# Nanobody edits against an EthD domain-containing protein

The target is an EthD domain-containing protein: MTEVKGFKHVGLLTKKKDQSFDDFVEHWKEIHTAITLKLPGLRAYVLNPIDRRVYPDSPIDGFSELWFDSLEDAVAAFDSPIGKAAFIDVPNFVDTVAVTYVTEIKKL

The starting nanobody, numbered sequentially rather than by an antibody scheme: EVQLVESGGGVVQPGGSLRLSCAASGFSLFYNFNYWYRQAAGIERELIAAIRRGGRTSYVDSVKGRFTISRDNSENTMYLQMNSLRAEDTGLYYCARSNIWSRDEIDPEDMLSWGQGTLVTVSS

Structure prediction before any mutation:
Amino acid sequence: MTEVKGFKHVGLLTKKKDQSFDDFVEHWKEIHTAITLKLPGLRAYVLNPIDRRVYPDSPIDGFSELWFDSLEDAVAAFDSPIGKAAFIDVPNFVDTVAVTYVTEIKKL
Amino acid sequence: EVQLVESGGGVVQPGGSLRLSCAASGFSLFYNFNYWYRQAAGIERELIAAIRRGGRTSYVDSVKGRFTISRDNSENTMYLQMNSLRAEDTGLYYCARSNIWSRDEIDPEDMLSWGQGTLVTVSS
Repeated sequence: MTEVKGFKHVGLLTKKKDQSFDDFVEHWKEIHTAITLKLPGLRAYVLNPIDRRVYPDSPIDGFSELWFDSLEDAVAAFDSPIGKAAFIDVPNFVDTVAVTYVTEIKKL
Repeated sequence: EVQLVESGGGVVQPGGSLRLSCAASGFSLFYNFNYWYRQAAGIERELIAAIRRGGRTSYVDSVKGRFTISRDNSENTMYLQMNSLRAEDTGLYYCARSNIWSRDEIDPEDMLSWGQGTLVTVSS
């Protein structure tokens, strides 16, 4: 993995109520990712489906991490044709997404 | 301090037009999901229009073709142009913003902030 900038877009996701968790992860991993990997300016993309063995009643089903060089680059990516296509796919596997932006502080 | 302030409400005849404004301070509208809601007397607030980052808009069926949501990022202000007004459009109009997208109608409790509302009365 090449050097990754510390700015990222984070989405906290819930799955559709009538979708199994496995189907949610499969759509995200295979279908949605194929679109998202084409985002202009995207440096890295990590999917974090939750593990419900300890906390079965967790309020989220997963969170996404998308690295960009800047806030401006992230906004431009999501406003691009690819960004619009990714957003059109979101309702196929997501009930809600809460968006935030973070600056990563890496200790290891 | 974060604020949303609506203006432009008033009394208008059926078939008339109004333009509502929602001025934001303390944050940028550009980075938010932005909404107009209305509340008629005795009922819950209903979502009527939304504008996302990148400018894509959506509307409920009852206002489609009559209302237009827009945003001016340089003035940090959102607008609702309301044409062909009907008596059933009477109500208190609120602007709101969130960092949450929802496949269905977003829960009003998920808004980060609300304006105080501006009254629109459509009467003969």

All structures and effects on binding described here are computed predictions, not laboratory measurements.

## Trial 1: N99->L

The binder's N99, in CDR3, pairs backbone to backbone with V99 in a target strand, and its side chain also hydrogen-bonds to that residue's backbone. The model says N99->L weakens the interface, so the starting design remains the parent sequence, the best so far and the basis for the next edit.

The variant cannot be placed reliably on the target. Leucine is close to asparagine in size but has no amide, so losing the side-chain hydrogen bond is a plausible cause.

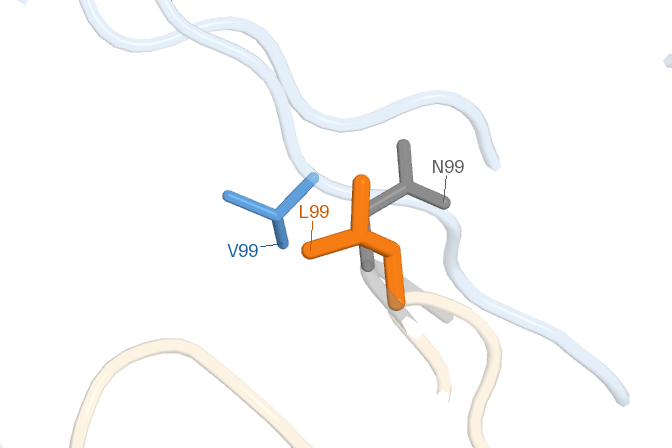
N99->L beside target V99, with the old side chain gray, the new one orange and the target blue. In every panel, a dashed line is a polar contact in that particular model; the text counts only contacts that most of the models share.

## Trial 2: D104->K

In CDR3, the binder's D104 lies near another negative charge, target D95. The D104->K variant is predicted to bind about as strongly as the parent sequence and is not kept.

The lysine finds no stable partner, although binder R103 gains a salt bridge to D95. The contacts do not explain why this friendlier arrangement of charges brings no gain.

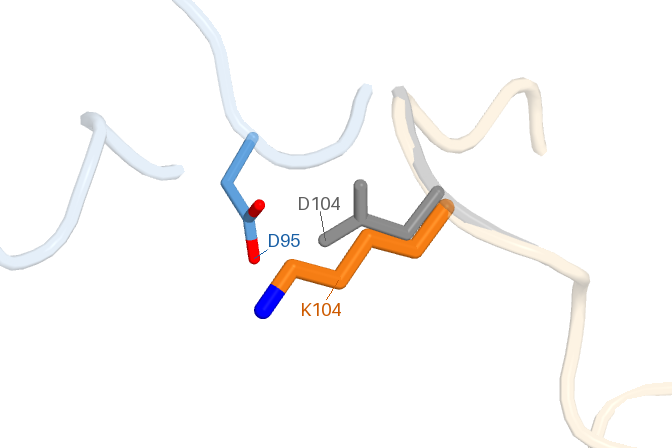
D104->K with target D95.

## Trial 3: R52->A

The binder's R52, in CDR2, only grazes F87 on a target helix. Swap in alanine and the predicted binding becomes far stronger, so R52->A enters the parent sequence.

A52 sits against F87, and its neighbor R53 now rests on target H9 and hydrogen-bonds to it. Removing a long, charged side chain probably lets CDR2 settle against the aromatic ring.

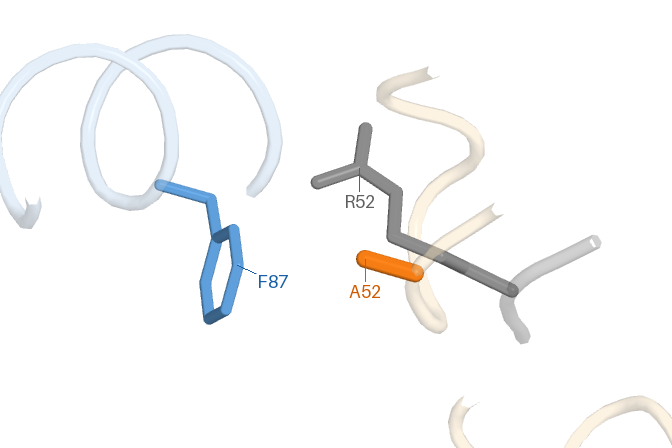
R52->A with target F87.

## Trial 4: Y31->F

The binder's Y31, in CDR1, leans on target L71 and V75. The model says Y31->F, which removes only the hydroxyl, leaves the interface about as strong as before, and the parent sequence stands.

F31 keeps those contacts and reaches target F7 and Y101, while binder F30 picks up target F78 and binder W101 picks up target V94. The hydroxyl appears dispensable, and added contacts do not necessarily make a better design.

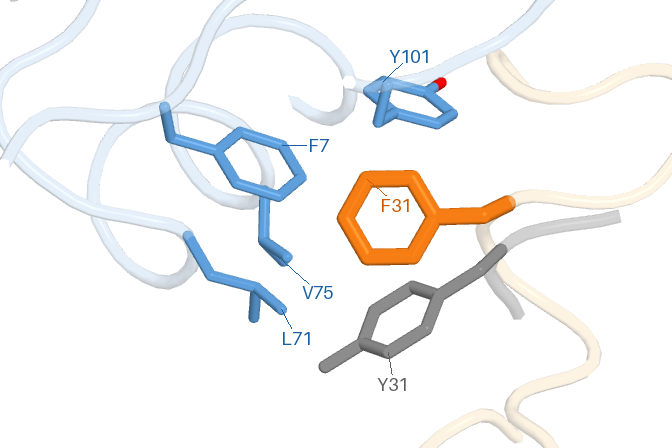
Y31->F among target F7, L71, V75 and Y101.

## Trial 5: W101->A

In CDR3, the binder's W101 lies against target F87, V90, P91 and V97, and forms a backbone hydrogen bond with V97. The W101->A variant is predicted to bind far less strongly than the parent sequence and is dropped.

No dependable bound arrangement emerges. The large indole likely anchors the loop in a hydrophobic patch between helix and strand, which a methyl group cannot fill.

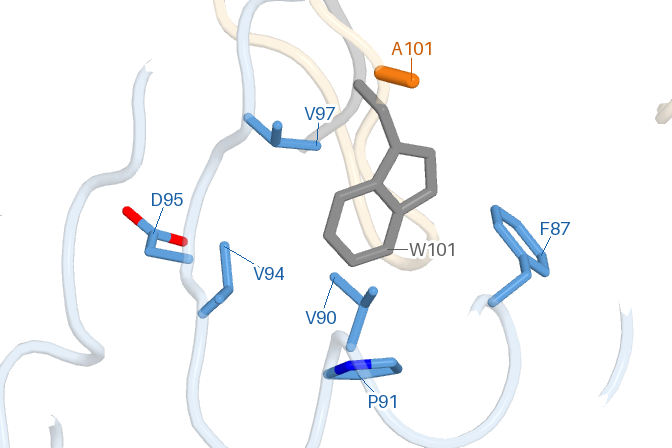
W101->A among target F87, V90, P91, V94, D95 and V97.

## Trial 6: N99->S

The binder's N99 holds the backbone of target V99 through both its main chain and its side chain. Put serine there and the nanobody ends up a weaker binder in the prediction, so asparagine stays.

The main-chain pairing survives, but the side-chain bond disappears, as does a hydrogen bond from binder R103 to the backbone of target P91. Serine is polar but probably too short to stand in for the amide.

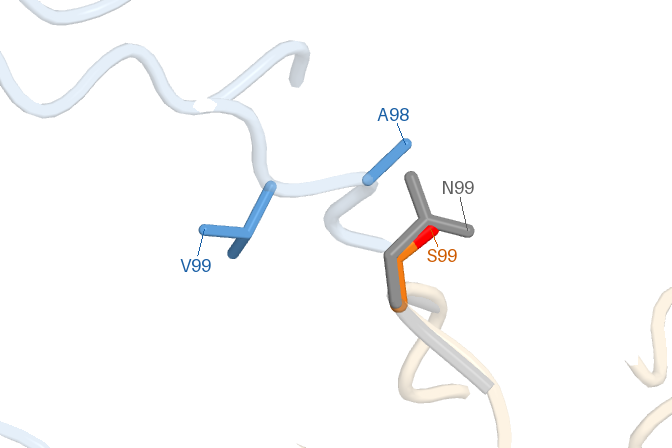
N99->S with target A98 and V99.

## Trial 7: R56->L

The binder's R56, in CDR2, rests against target F87. According to the model, R56->L strengthens the interface, and it joins R52->A in the parent sequence.

L56 contacts both F87 and the adjacent I88. A branched hydrocarbon likely suits this nonpolar helix surface better than a flexible, charged arginine does.

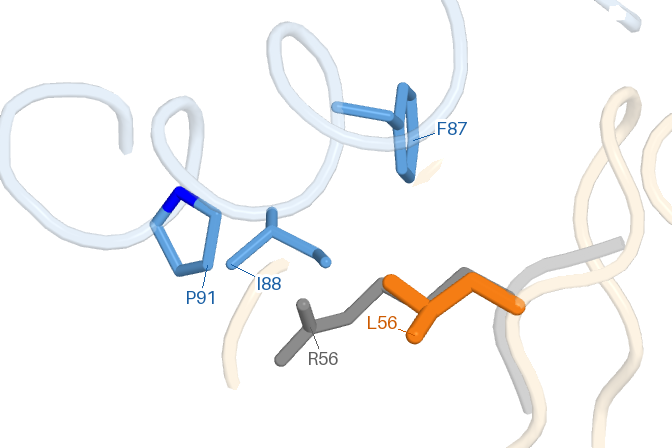
R56->L with target F87, I88 and P91.

## Trial 8: R53->L

In CDR2, the binder's R53 hydrogen-bonds to target H9 and lies against H9 and F78. The R53->L variant seems, in the model, to bind about as strongly as the parent sequence, which keeps arginine.

Leucine gives up those contacts and touches target V99 instead. The new hydrophobic contact may offset what is lost.

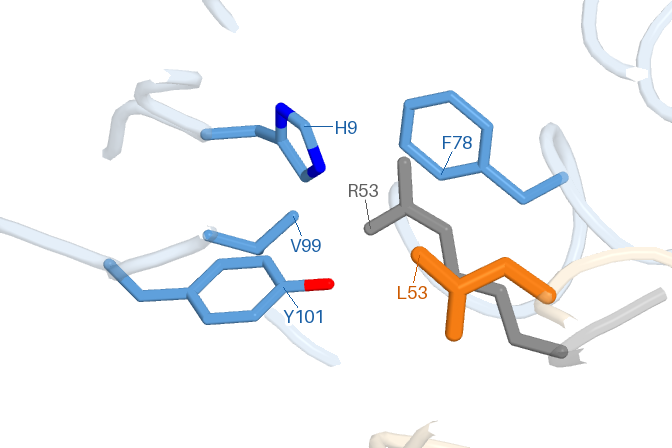
R53->L among target H9, F78, V99 and Y101.

## Trial 9: N99->L

This edit now meets a parent sequence carrying A52 and L56, in which binder N99 still bonds to target V99 through main chain and side chain. Swap in leucine and the result is a far weaker predicted binder, which is discarded.

L99 retains only the backbone pairing. Elsewhere, binder R53 gains a hydrogen bond to target Y101 but no longer nestles against H9. The missing amide is again the likely cause.

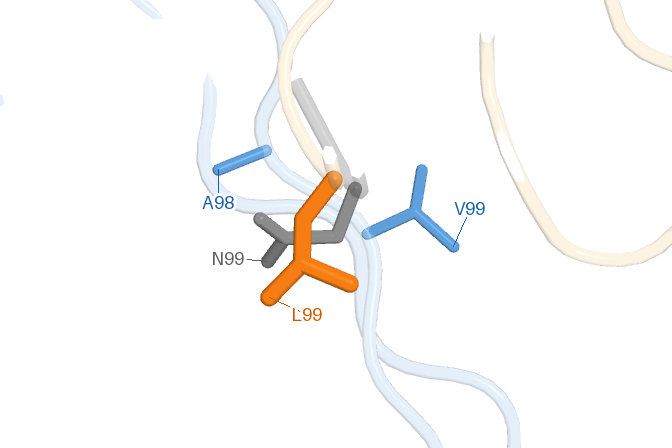
N99->L with target A98 and V99.

## Trial 10: S102->T

The binder's S102, in CDR3, makes only glancing contact with D95 and T96 on the target strand. The model says S102->T leaves the interface intact without improving it, so serine remains.

Threonine is just as loosely engaged, while binder R53 gains a hydrogen bond to target Y101. The extra methyl group apparently finds little to cover.

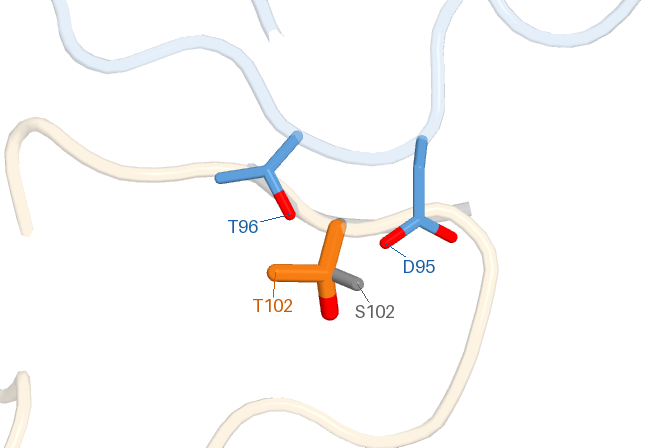
S102->T with target D95 and T96.

## Trial 11: F30->Y

In CDR1, the binder's F30 sits on V75 and D79 of a target helix. The F30->Y variant is expected to bind about as strongly as the parent sequence and is not carried forward.

Tyrosine preserves both contacts and adds a hydrogen bond to D79. That bond may only repay the cost of drawing the hydroxyl and carboxylate away from water.

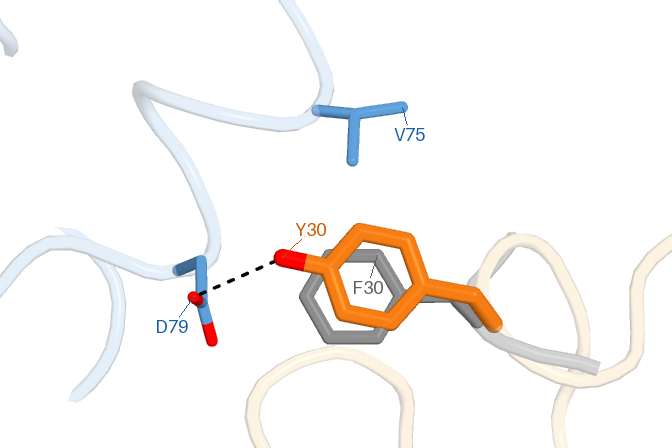
F30->Y with target V75 and D79.

## Trial 12: G54->Q

The binder's G54, in CDR2, brushes target F78, D79 and K84. Swap in glutamine and the modelled binding is much like that of the parent sequence, which keeps glycine.

Q54 lies against target F78 and F87, while binder R53 loses F78 and gains a hydrogen bond to target Y101. A flexible side chain seems to fit here by trading contacts with its neighbor.

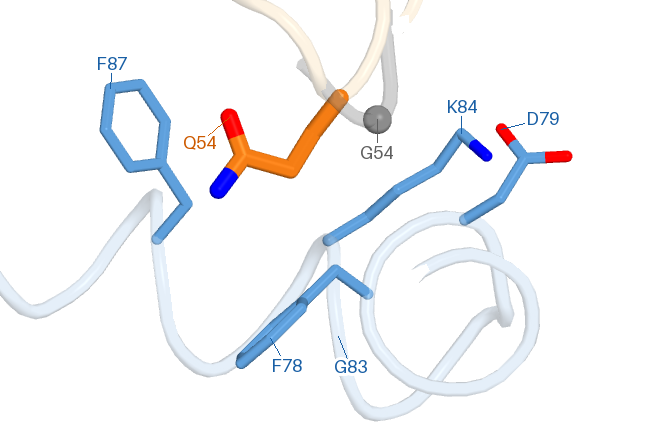
G54->Q among target F78, D79, G83, K84 and F87.

## Trial 13: R103->G

In CDR3, the binder's R103 lies along target K16, P91 and D95 and pairs with the backbone of D95. The model says R103->G weakens the interface, and the edit is set aside.

Glycine holds no lasting contact. CDR2 changes too: A52 loses target F87, and R53 lets go of target H9 while bonding to Y101. Losing the long side chain and freeing the backbone may loosen CDR3 enough to shift the whole binder.

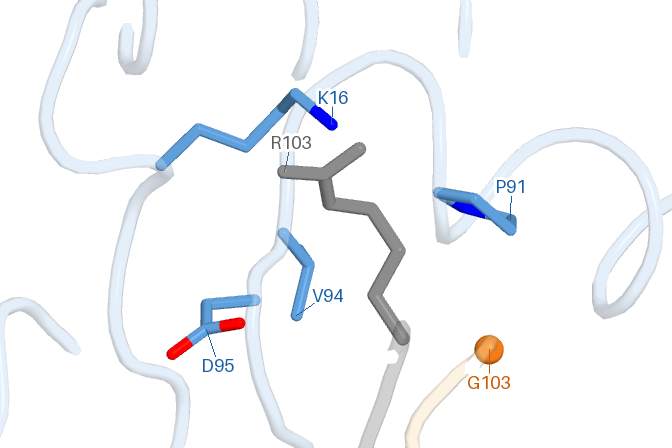
R103->G among target K16, P91, V94 and D95.

## Trial 14: S102->R

This edit puts a long, charged side chain at binder S102, which only skims target D95 and T96. The S102->R variant is predicted to bind about as strongly as the parent sequence and is not adopted.

Arginine rests on T96 and hydrogen-bonds to it. The cost of ordering such a flexible side chain may cancel the benefit.

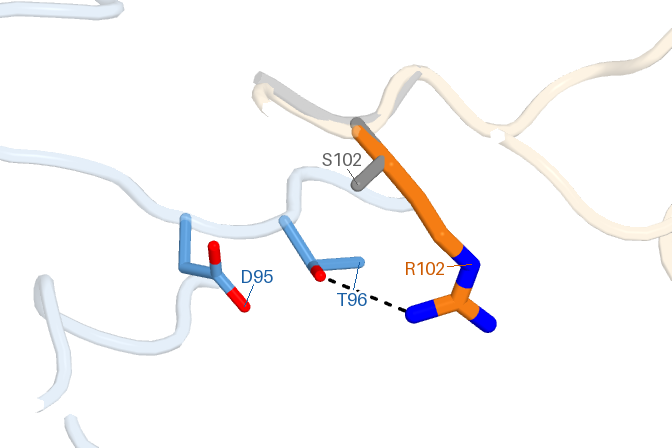
S102->R with target D95 and T96.

## Trial 15: N99->H

Here a polar ring replaces the amide of binder N99, which bonds to the backbone of target V99. With histidine in place, the nanobody ends up a weaker predicted binder, and the parent sequence is unchanged.

Only the main-chain pairing remains, as with serine and leucine. Histidine can form hydrogen bonds, so the site probably depends on asparagine's particular reach and geometry.

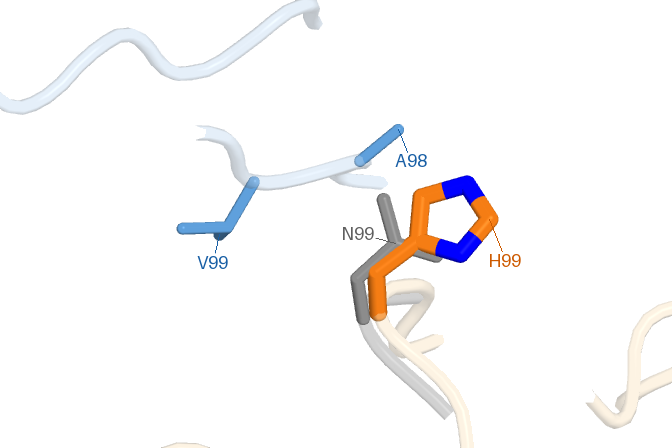
N99->H with target A98 and V99.

## Trial 16: G54->L

Leucine now replaces binder G54, which lightly touches target F78, D79 and K84. The model says G54->L greatly weakens the interface, so glycine stays.

L54 presses against target F78, K84 and F87, but binder R53 loses its close fit with H9 and F78. Size alone is an unlikely cause, since glutamine is tolerated. Leucine branches nearer the backbone and may crowd the loop where glutamine can bend away.

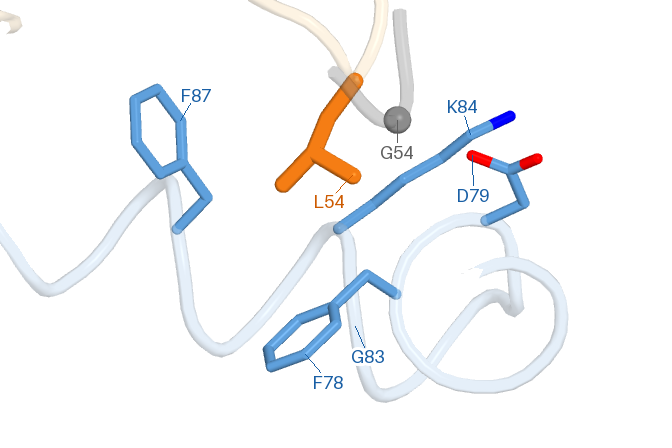
G54->L among target F78, D79, G83, K84 and F87.

## Trial 17: Y31->A

This edit removes the CDR1 ring with which binder Y31 contacts target L71 and V75. The Y31->A variant is predicted to bind more strongly than the parent sequence and takes its place.

A31 scarcely reaches V75, but in CDR2, R53 gains contact with target F87 and G54 forms a backbone hydrogen bond with target F78. Since tyrosine and phenylalanine fare alike, the bulk of either ring may keep CDR2 from seating closely.

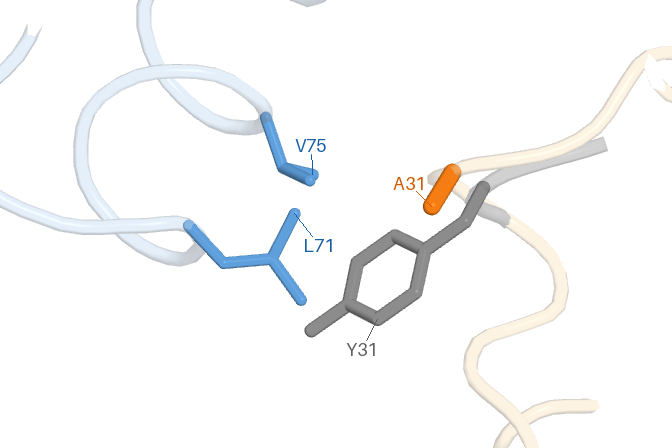
Y31->A with target L71 and V75.

## Trial 18: F33->L

The binder's F33, in CDR1, bridges target F87 on the helix and V99 on the strand. Swap in leucine and the computed binding is far weaker, so phenylalanine is retained.

L33 loses V99 and only grazes F87. Binder W101 gains target V94, but the CDR2 contacts that arrived with Y31->A vanish. Hydrophobicity alone seems insufficient without the ring's reach and flat face.

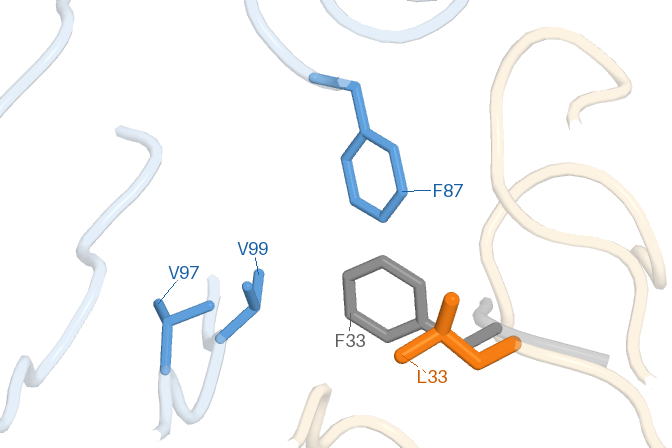
F33->L with target F87, V97 and V99.

## The final design

The best design overall carries Y31->A + R52->A + R56->L and is predicted to bind far more strongly than the start, with a confidently modelled interface.

Its sequence is: EVQLVESGGGVVQPGGSLRLSCAASGFSLFANFNYWYRQAAGIERELIAAIARGGLTSYVDSVKGRFTISRDNSENTMYLQMNSLRAEDTGLYYCARSNIWSRDEIDPEDMLSWGQGTLVTVSS

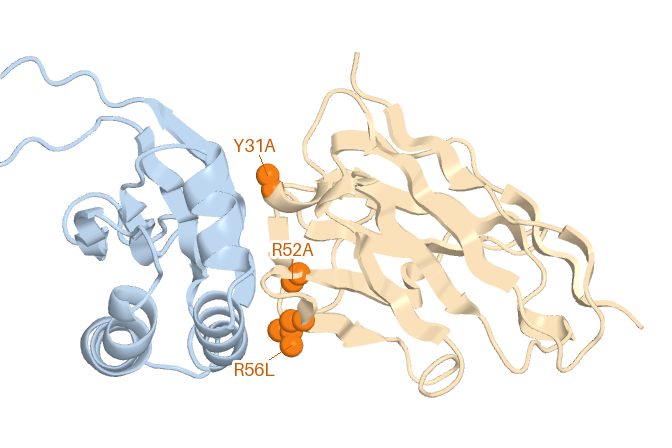
The whole final complex, with the target pale blue, the binder pale orange and the side chains that differ from the start as orange spheres.

## What this target wants from a binder

The predictions favor a CDR3 that pairs with the target strand at D95, V97 and V99. On the binder, this calls for asparagine at 99 for its side-chain hydrogen bond, tryptophan at 101 to fill the hydrophobic patch, and arginine rather than glycine at 103.

Around target F87, they favor nonpolar binder side chains of well-matched size: an aromatic ring at 33, a small alanine at 52 and leucine at 56. Alanine at 31 also helps, apparently by letting CDR2 settle closer.

Binder positions 30, 53, 102 and 104 tolerate the edits tried without benefit, even when a hydrogen bond or salt bridge appears, and position 54 accepts glycine or glutamine. The predictions argue against arginine at 52 or 56, an aromatic ring at 31, leucine at 54, replacing N99, and shrinking F33, W101 or R103.